# Varying a helical minibinder against an SRPBCC protein

A loop proline, touched by neighbouring side chains of the binder, marked this site on an SRPBCC family protein from Alphaproteobacteria. Around it lay leucines and a scattering of charged residues, all facing the second helix of a 66-residue minibinder.

Target sequence: MPSVEFNDVIDSDADHAWNVLKKFGEISKWHSDIAESRIDNELPDGMVGCVRKLILGDGGIIVERLLATDDVRRSLTYRFEEAPLPLDNYTLTVAVTPLTRERGSFIRWSATFDLREPDPEGKYEKLMQGLIIGGSDSLQAYLRQSR

Starting binder: SAEEEDAELEREYKAMEEREVAKIIEESKETSSGKEIEEKVFTFRLEMRFELGAILRARARARAAQ

Predicted starting complex, target first:
Amino acid sequence: MPSVEFNDVIDSDADHAWNVLKKFGEISKWHSDIAESRIDNELPDGMVGCVRKLILGDGGIIVERLLATDDVRRSLTYRFEEAPLPLDNYTLTVAVTPLTRERGSFIRWSATFDLREPDPEGKYEKLMQGLIIGGSDSLQAYLRQSR
Amino acid sequence: SAEEEDAELEREYKAMEEREVAKIIEESKETSSGKEIEEKVFTFRLEMRFELGAILRARARARAAQ
Repeated sequence: MPSVEFNDVIDSDADHAWNVLKKFGEISKWHSDIAESRIDNELPDGMVGCVRKLILGDGGIIVERLLATDDVRRSLTYRFEEAPLPLDNYTLTVAVTPLTRERGSFIRWSATFDLREPDPEGKYEKLMQGLIIGGSDSLQAYLRQSR
Repeated sequence: SAEEEDAELEREYKAMEEREVAKIIEESKETSSGKEIEEKVFTFRLEMRFELGAILRARARARAAQ
């Protein structure tokens, strides 16, 4: 089972970053690859089981279900319900933790997924890690602009 | 300027991407399902985005080293 992980130090307070991340249906406000996002199954945003529909700038569609959210740990987990990728069971967790003696936060992204066909060169691990890094960079850019 | 060079590269990559996407669709339409074609196109677009990103980062590093 492939897994990817990306850890970074971001130039934002942990609660501020979490308040942006936890608004599950509002990801298009900060993620530069996402043109439109909304909660698509009539549940309140942030309720476990809510589903967001994402329309990417290139027209791709991804549908994601929230599996867990934890305001104390500043963490959420979601999975793909639908994506134009030949993989199954994509599940991602993001968490933000305050730094002890300085301004800023530690952010950790981790994901696992299954491949439908052999991938001996690790192409999909690299692609999914690239998506995670790009999203994390978009988040940091957004947080630097907002107060 | 650096910004004009990067913008030109971005336009070149976008044009190449759309030409290659059209080829993928044409070459696959008799042998692949619509879902399989969608996956090939999306995967290709991701590959192009990351290749372009790597080039732009390498240019930025080279400029900073001067």

All structures and changes in binding described here were computed, and none was confirmed by measurement.

The proline was target P84, in a loop with L85 and P86, and it met binder E38, E39 and F42. Farther along the binder helix, L46 and F50 rested on a target helix carrying L127, G130 and L131. Each mutant was built on the incumbent, the best design so far, and compared with it.

## R45→Q

Binder R45 lay against target D58. The predicted effect of R45→Q on binding was negative, and the starting design stayed. The mutant could not be placed reliably on the target. Glutamine is polar but uncharged, so losing a positive charge beside the aspartate may have been the cost.

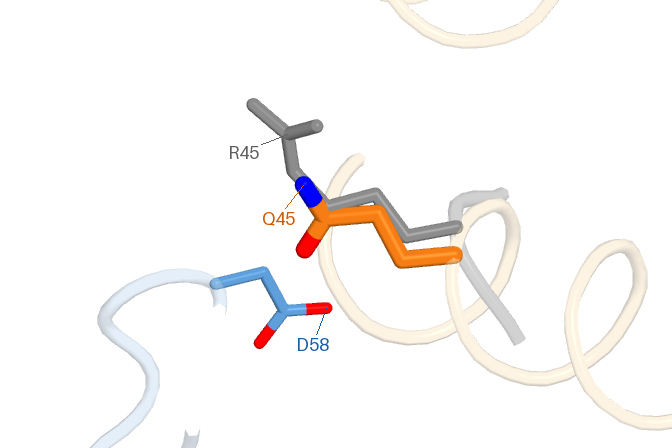
R45→Q beside target D58, with the old side chain in gray, the new one in orange and the target in blue. Only one of the repeated predictions is pictured each time, with dashes for its possible hydrogen bonds; the text counts only contacts that most of the models share.

## E47→D

Binder E47 formed a salt bridge with target K123. The E47→D variant's predicted binding underperformed the incumbent's, and its pose was uncertain. Aspartate keeps the charge but is one carbon shorter, which suggested that reach mattered here.

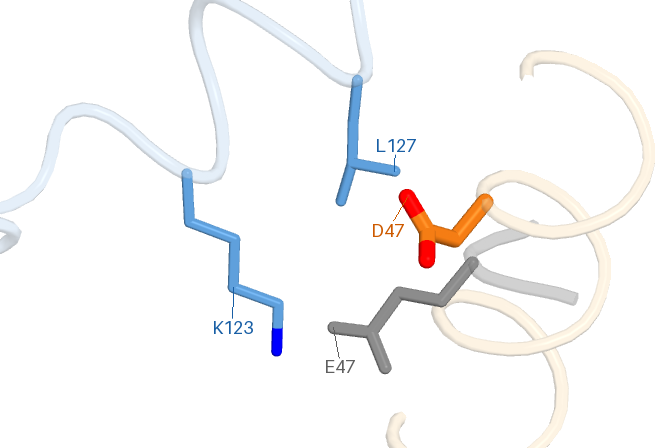
E47→D with target K123 and L127.

## R45→K

The arginine beside target D58 was next exchanged for lysine. Given R45→K, the model expected improved binding, and the mutant became the incumbent. K45 only grazed D58, and binder R49 lost its salt bridge to that residue, so the contacts did not explain the gain. Together with the glutamine result, it hinted that position 45 suited a positive charge.

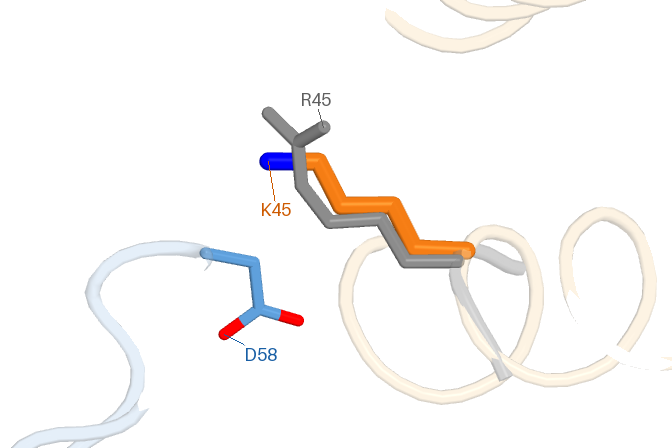
R45→K with target D58.

## R57→K

Binder R57 had no lasting contact with the target. R57→K was flagged as raising predicted affinity and was carried forward alongside K45. The lysine made no lasting contact either, leaving the improvement without a visible cause.

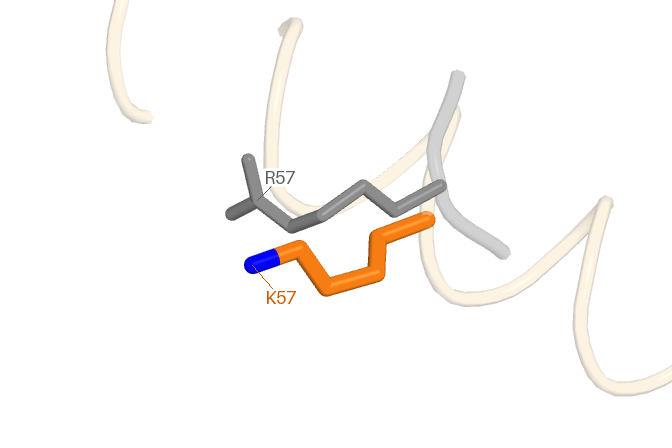
R57→K, with no target residue close enough to be drawn.

## K35→E/E39→A/F42→H/E47→D

In the incumbent, binder K35 hydrogen-bonded to the backbone of target A83. Binder E39 lay along target P84, L85 and P86 and paired with R116, while binder F42 covered target L56, P84 and L85. Binder E47 met target K123 and L127.

What these mutations did, basically, was sharply reduce predicted binding, leaving no dependable pose. They removed a charge pair, shortened another and put a more polar ring on a nonpolar patch. E47→D had already fared poorly alone, but the blame could not be apportioned.

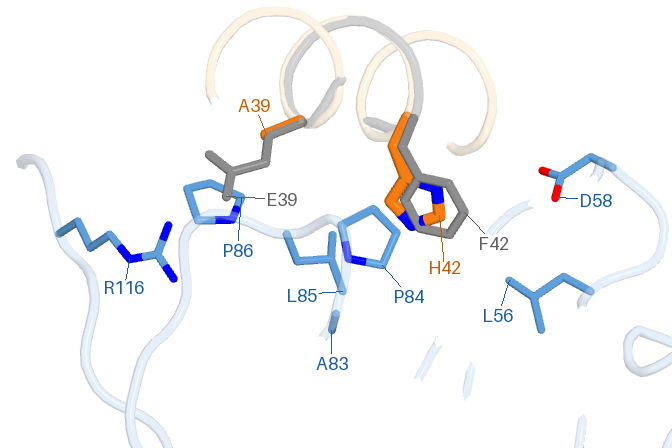
E39→A and F42→H, laid onto the earlier pose, near target L56, P84, L85, P86 and R116.

## F50→V

Binder F50 rested on target L127, G130 and L131. The predicted effect of F50→V on binding was about neutral, so the incumbent was kept.

Valine touched only G130. Elsewhere, binder F42, K45 and L46 picked up target G60, D58 and L127, respectively, while binder E39 left target P86 and the hydrogen bonds from binder K35 and T43 disappeared. Gains and losses may have balanced, and the aromatic ring appeared dispensable.

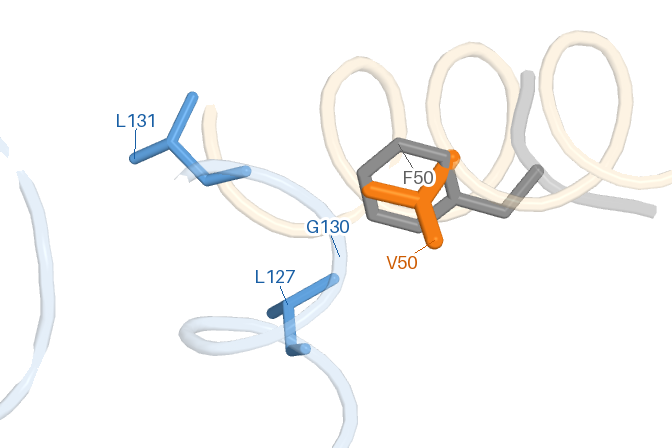
F50→V with target L127, G130 and L131.

## E38→Y

Binder E38 leaned on target P84. The E38→Y variant's predicted binding fell far below the incumbent's.

Tyrosine still touched the proline, but binder K35 lost its bond to target A83 and sat near the like-charged target R116. Binder T43 also lost its hydrogen bond to target Y124. Aromatic rings often stack well on proline, yet here the glutamate's negative charge may have been worth more, perhaps by offsetting the positive charges nearby.

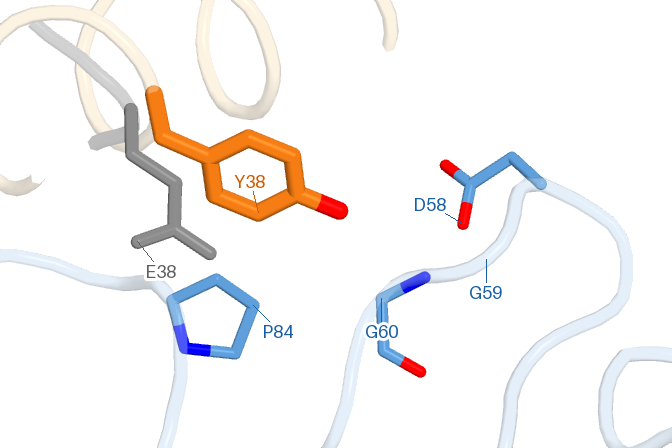
E38→Y with target D58, G59, G60 and P84.

## L46→M

Binder L46 was in contact with target L131. Given L46→M, the model expected diminished binding, and leucine was retained. Methionine reached both L127 and L131, so the contacts alone did not account for the decline. Its flexible chain may have cost more to hold in place than branched leucine.

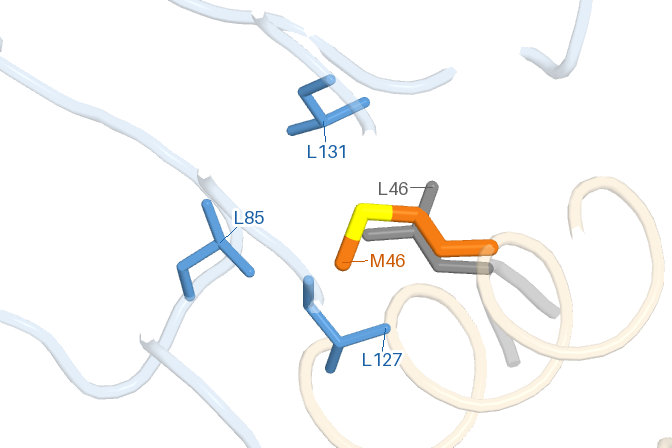
L46→M with target L85, L127 and L131.

## E39→I

Binder E39 both lined the target's P84–P86 loop and formed a salt bridge with target R116. Predicted affinity went down with E39→I, and the mutation was dropped. Isoleucine preserved the loop contacts but could not pair with arginine, and the hydrogen bonds from binder K35 and T43 were lost too. Nonpolar contact apparently could not replace the charge.

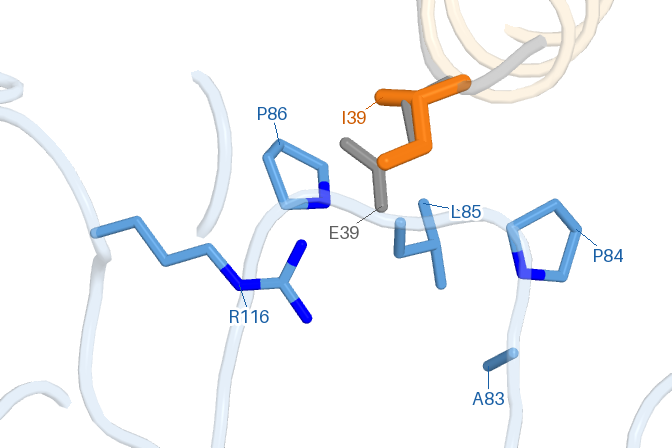
E39→I with target P84, L85, P86 and R116.

## E39→R

The same glutamate, with its loop contacts and its bridge to target R116, was changed to arginine. What E39→R did was greatly reduce predicted binding, and no reliable pose emerged. Repulsion from R116 would fit the order seen at this position: negative was favored, neutral was worse, and positive was far worse.

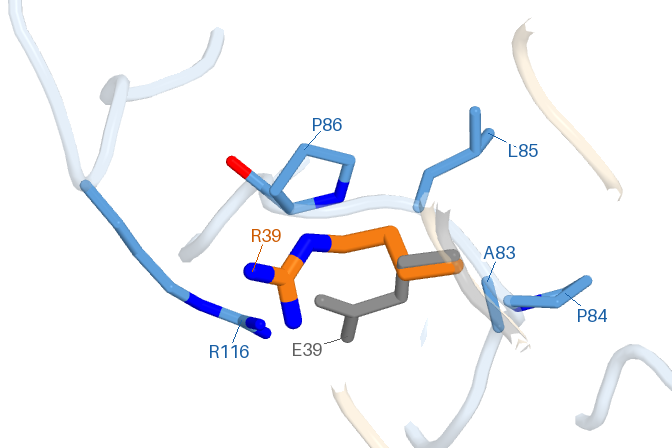
E39→R, laid onto the earlier pose, with target P84, L85, P86 and R116.

## K35→Y/E39→A/E47→L/R49→L

Binder K35 bonded to the backbone of target A83, and binder E39, E47 and R49 formed salt bridges with target R116, K123 and D33, respectively. The predicted effect of replacing them together was strongly negative, and the model settled on no clear pose. Stripping charges along the helix probably removed pairings that aligned it, though no one mutation could be singled out.

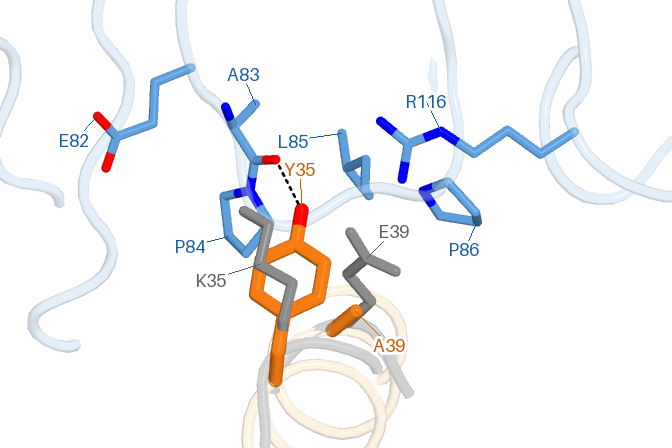
E39→A and K35→Y near target A83, P84, L85, P86 and R116.

## E38→K

This mutation reversed the charge of binder E38, which rested on target P84. The E38→K variant's predicted binding underperformed the incumbent's.

Lysine scarcely reached the proline. As with tyrosine, binder K35 ended up near target R116, and the K35 and T43 hydrogen bonds were gone. Both results fitted a role for the negative charge, although charge alone could not explain why tyrosine fared worse than lysine.

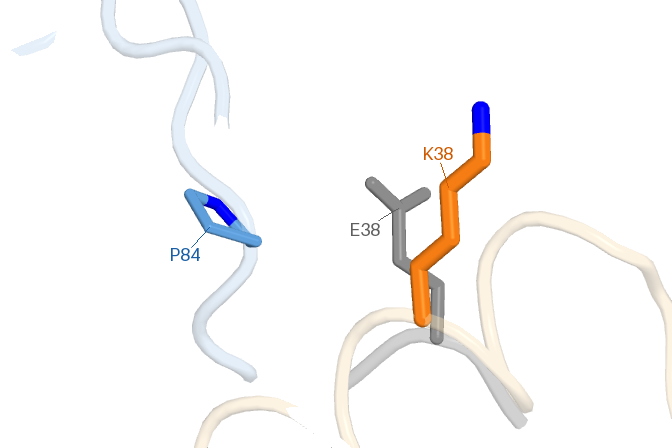
E38→K with target P84.

## E47→L

Binder E47 paired with target K123 and also lay against target L127. Given E47→L, the model expected greatly diminished binding.

Leucine kept the L127 contact, and binder L46 gained one, but the salt bridge vanished, as did the bond from binder K35 to target A83. Read with E47→D, this suggested that the position needed both a negative charge and the length to deliver it.

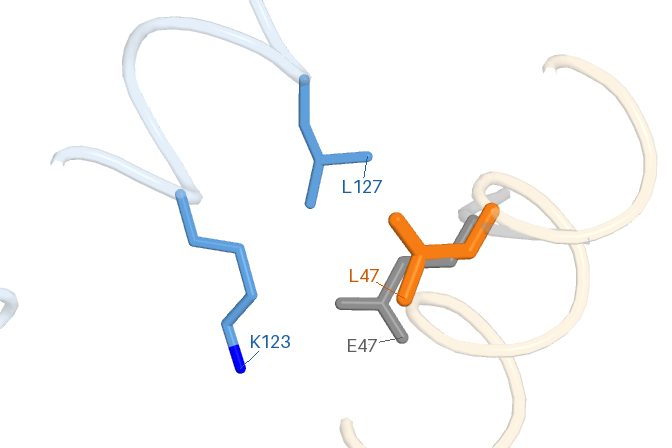
E47→L with target K123 and L127.

## K35→R/E38→K/E39→Q/F42→Y

These binder residues all met the target's A83–P86 loop, with E39 also reaching target R116 and F42 reaching target L56. Predicted affinity dropped steeply for the combination, which could not be docked with confidence. Losing both glutamates made this end of the helix more positive near R116, a plausible cause, but the individual contributions were unresolved.

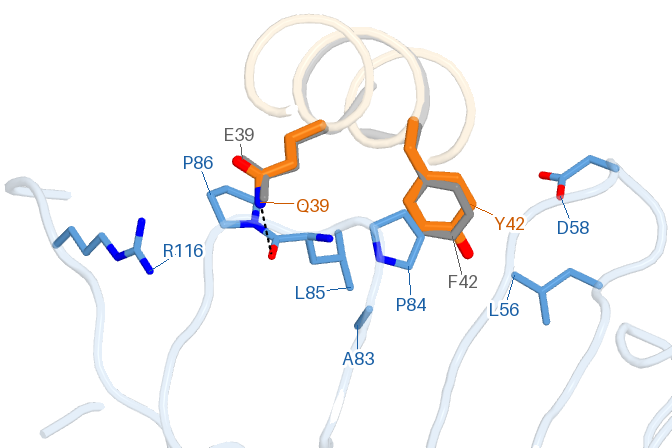
E39→Q and F42→Y near target L56, P84, L85, P86 and R116.

## F42→A/T43→S/E47→Y/F50→I

Binder F42 covered target L56, P84 and L85, and binder T43 touched and hydrogen-bonded to target Y124. Binder E47 met target K123 and L127, while binder F50 lay on target L127, G130 and L131.

Together, the mutations severely weakened predicted binding and left the pose unresolved. Shrinking several side chains while removing the K123 salt bridge probably left too little to anchor the helix.

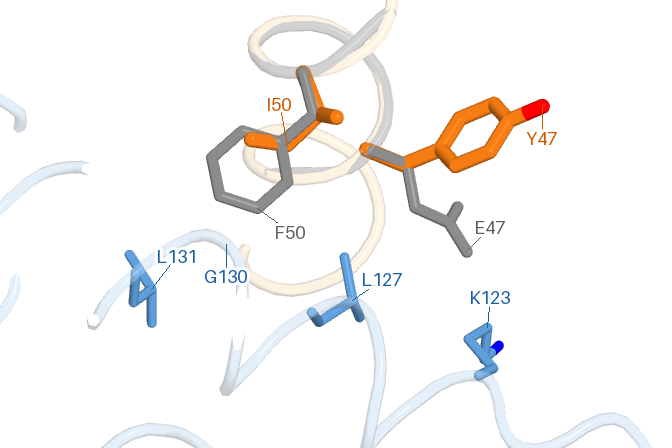
F50→I and E47→Y, laid onto the earlier pose, with target K123, L127, G130 and L131.

## F42→M/T43→V/F50→V/G53→K

Binder F42 again began on target L56, P84 and L85, binder T43 on target Y124, and binder F50 on target L127, G130 and L131. Binder G53 had no persistent contact. The predicted effect of this set on binding was positive, and the mutant became the incumbent.

Binder M42 touched only target P84. Binder V43 gave up threonine's hydrogen bond but nestled against target P86 and Y124, and binder V50 met target G130 and L131. The new binder K53 hydrogen-bonded to target S32 and formed a salt bridge with target D33. Elsewhere, binder L46 gained target L85, binder K57 paired with target D137, and binder K35 let go of target A83.

The helix now engaged acidic residues farther along the site, which may have helped. F50→V had been about neutral alone and the other mutations were never isolated, so the credit belonged to the set.

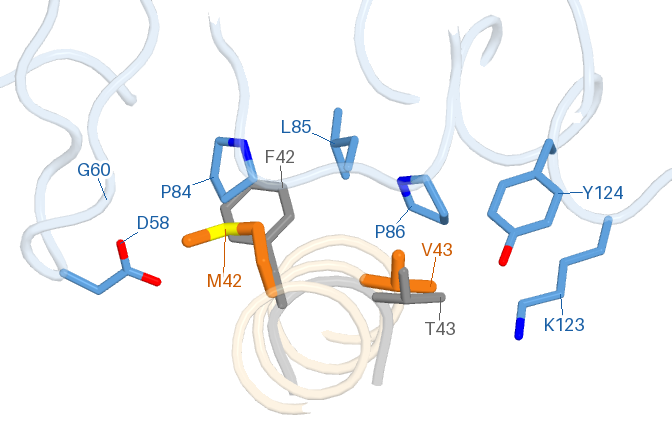
T43→V and F42→M with target P84, L85, P86 and Y124.

## V43→I

Binder V43 sat against target P86 and Y124. The V43→I variant's predicted binding fell short of the incumbent's, so valine stayed. Isoleucine kept both contacts and binder K57 came to rest against target D137, but binder E38 and E39 lost touch with target P84. The extra carbon may have nudged the helix away from the loop.

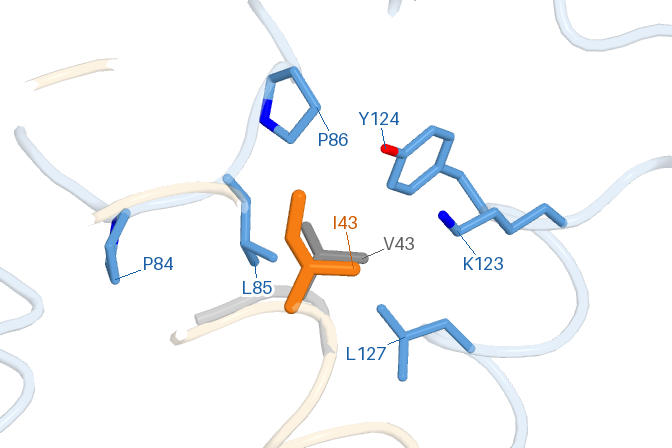
V43→I with target P84, P86, Y124 and L127.

## The resulting design

The best design overall carried F42→M/T43→V/R45→K/F50→V/G53→K/R57→K. It was predicted to bind far better than the starting design, with a confidently modelled interface.

Final binder: SAEEEDAELEREYKAMEEREVAKIIEESKETSSGKEIEEKVMVFKLEMRVELKAILKARARARAAQ

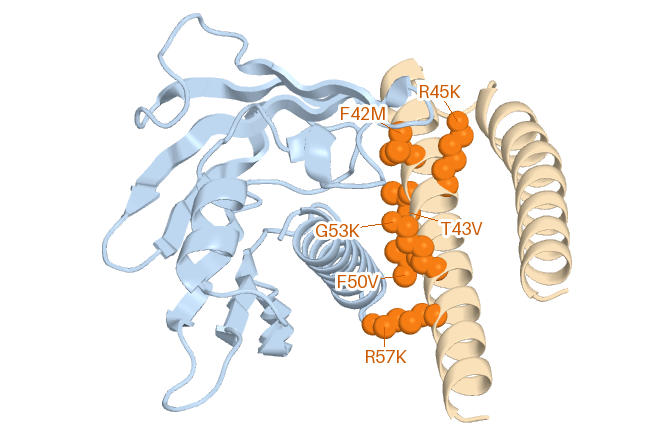
The final complex, with the target in pale blue, the binder in pale orange and the side chains that differ from the start as orange spheres.

## What this target wants from a binder

The predictions favored a helix with moderately sized nonpolar side chains, flanked by matched charges. The clearest preferences were for glutamate at binder positions 39 and 47, pairing with target R116 and K123, and at position 38, against target P84.

In the nonpolar middle, they favored binder L46 on target L85 and L131, and V43 on target P86 and Y124. Binder M42 on target P84 and V50 on target G130 and L131 served as part of a combination, showing that neither phenylalanine was essential in the models.

Toward the acidic side, the favored design placed binder R49 by target D33 and D58, K53 by target S32 and D33, and K57 by target D137. Lysine was also preferred at binder position 45, for reasons the contacts left unclear.

The predictions argued against neutralizing or reversing the three glutamates, shortening E47, removing the charge at 45, or using isoleucine at 43 or methionine at 46. On this surface, added nonpolar contact did not make up for a lost salt bridge.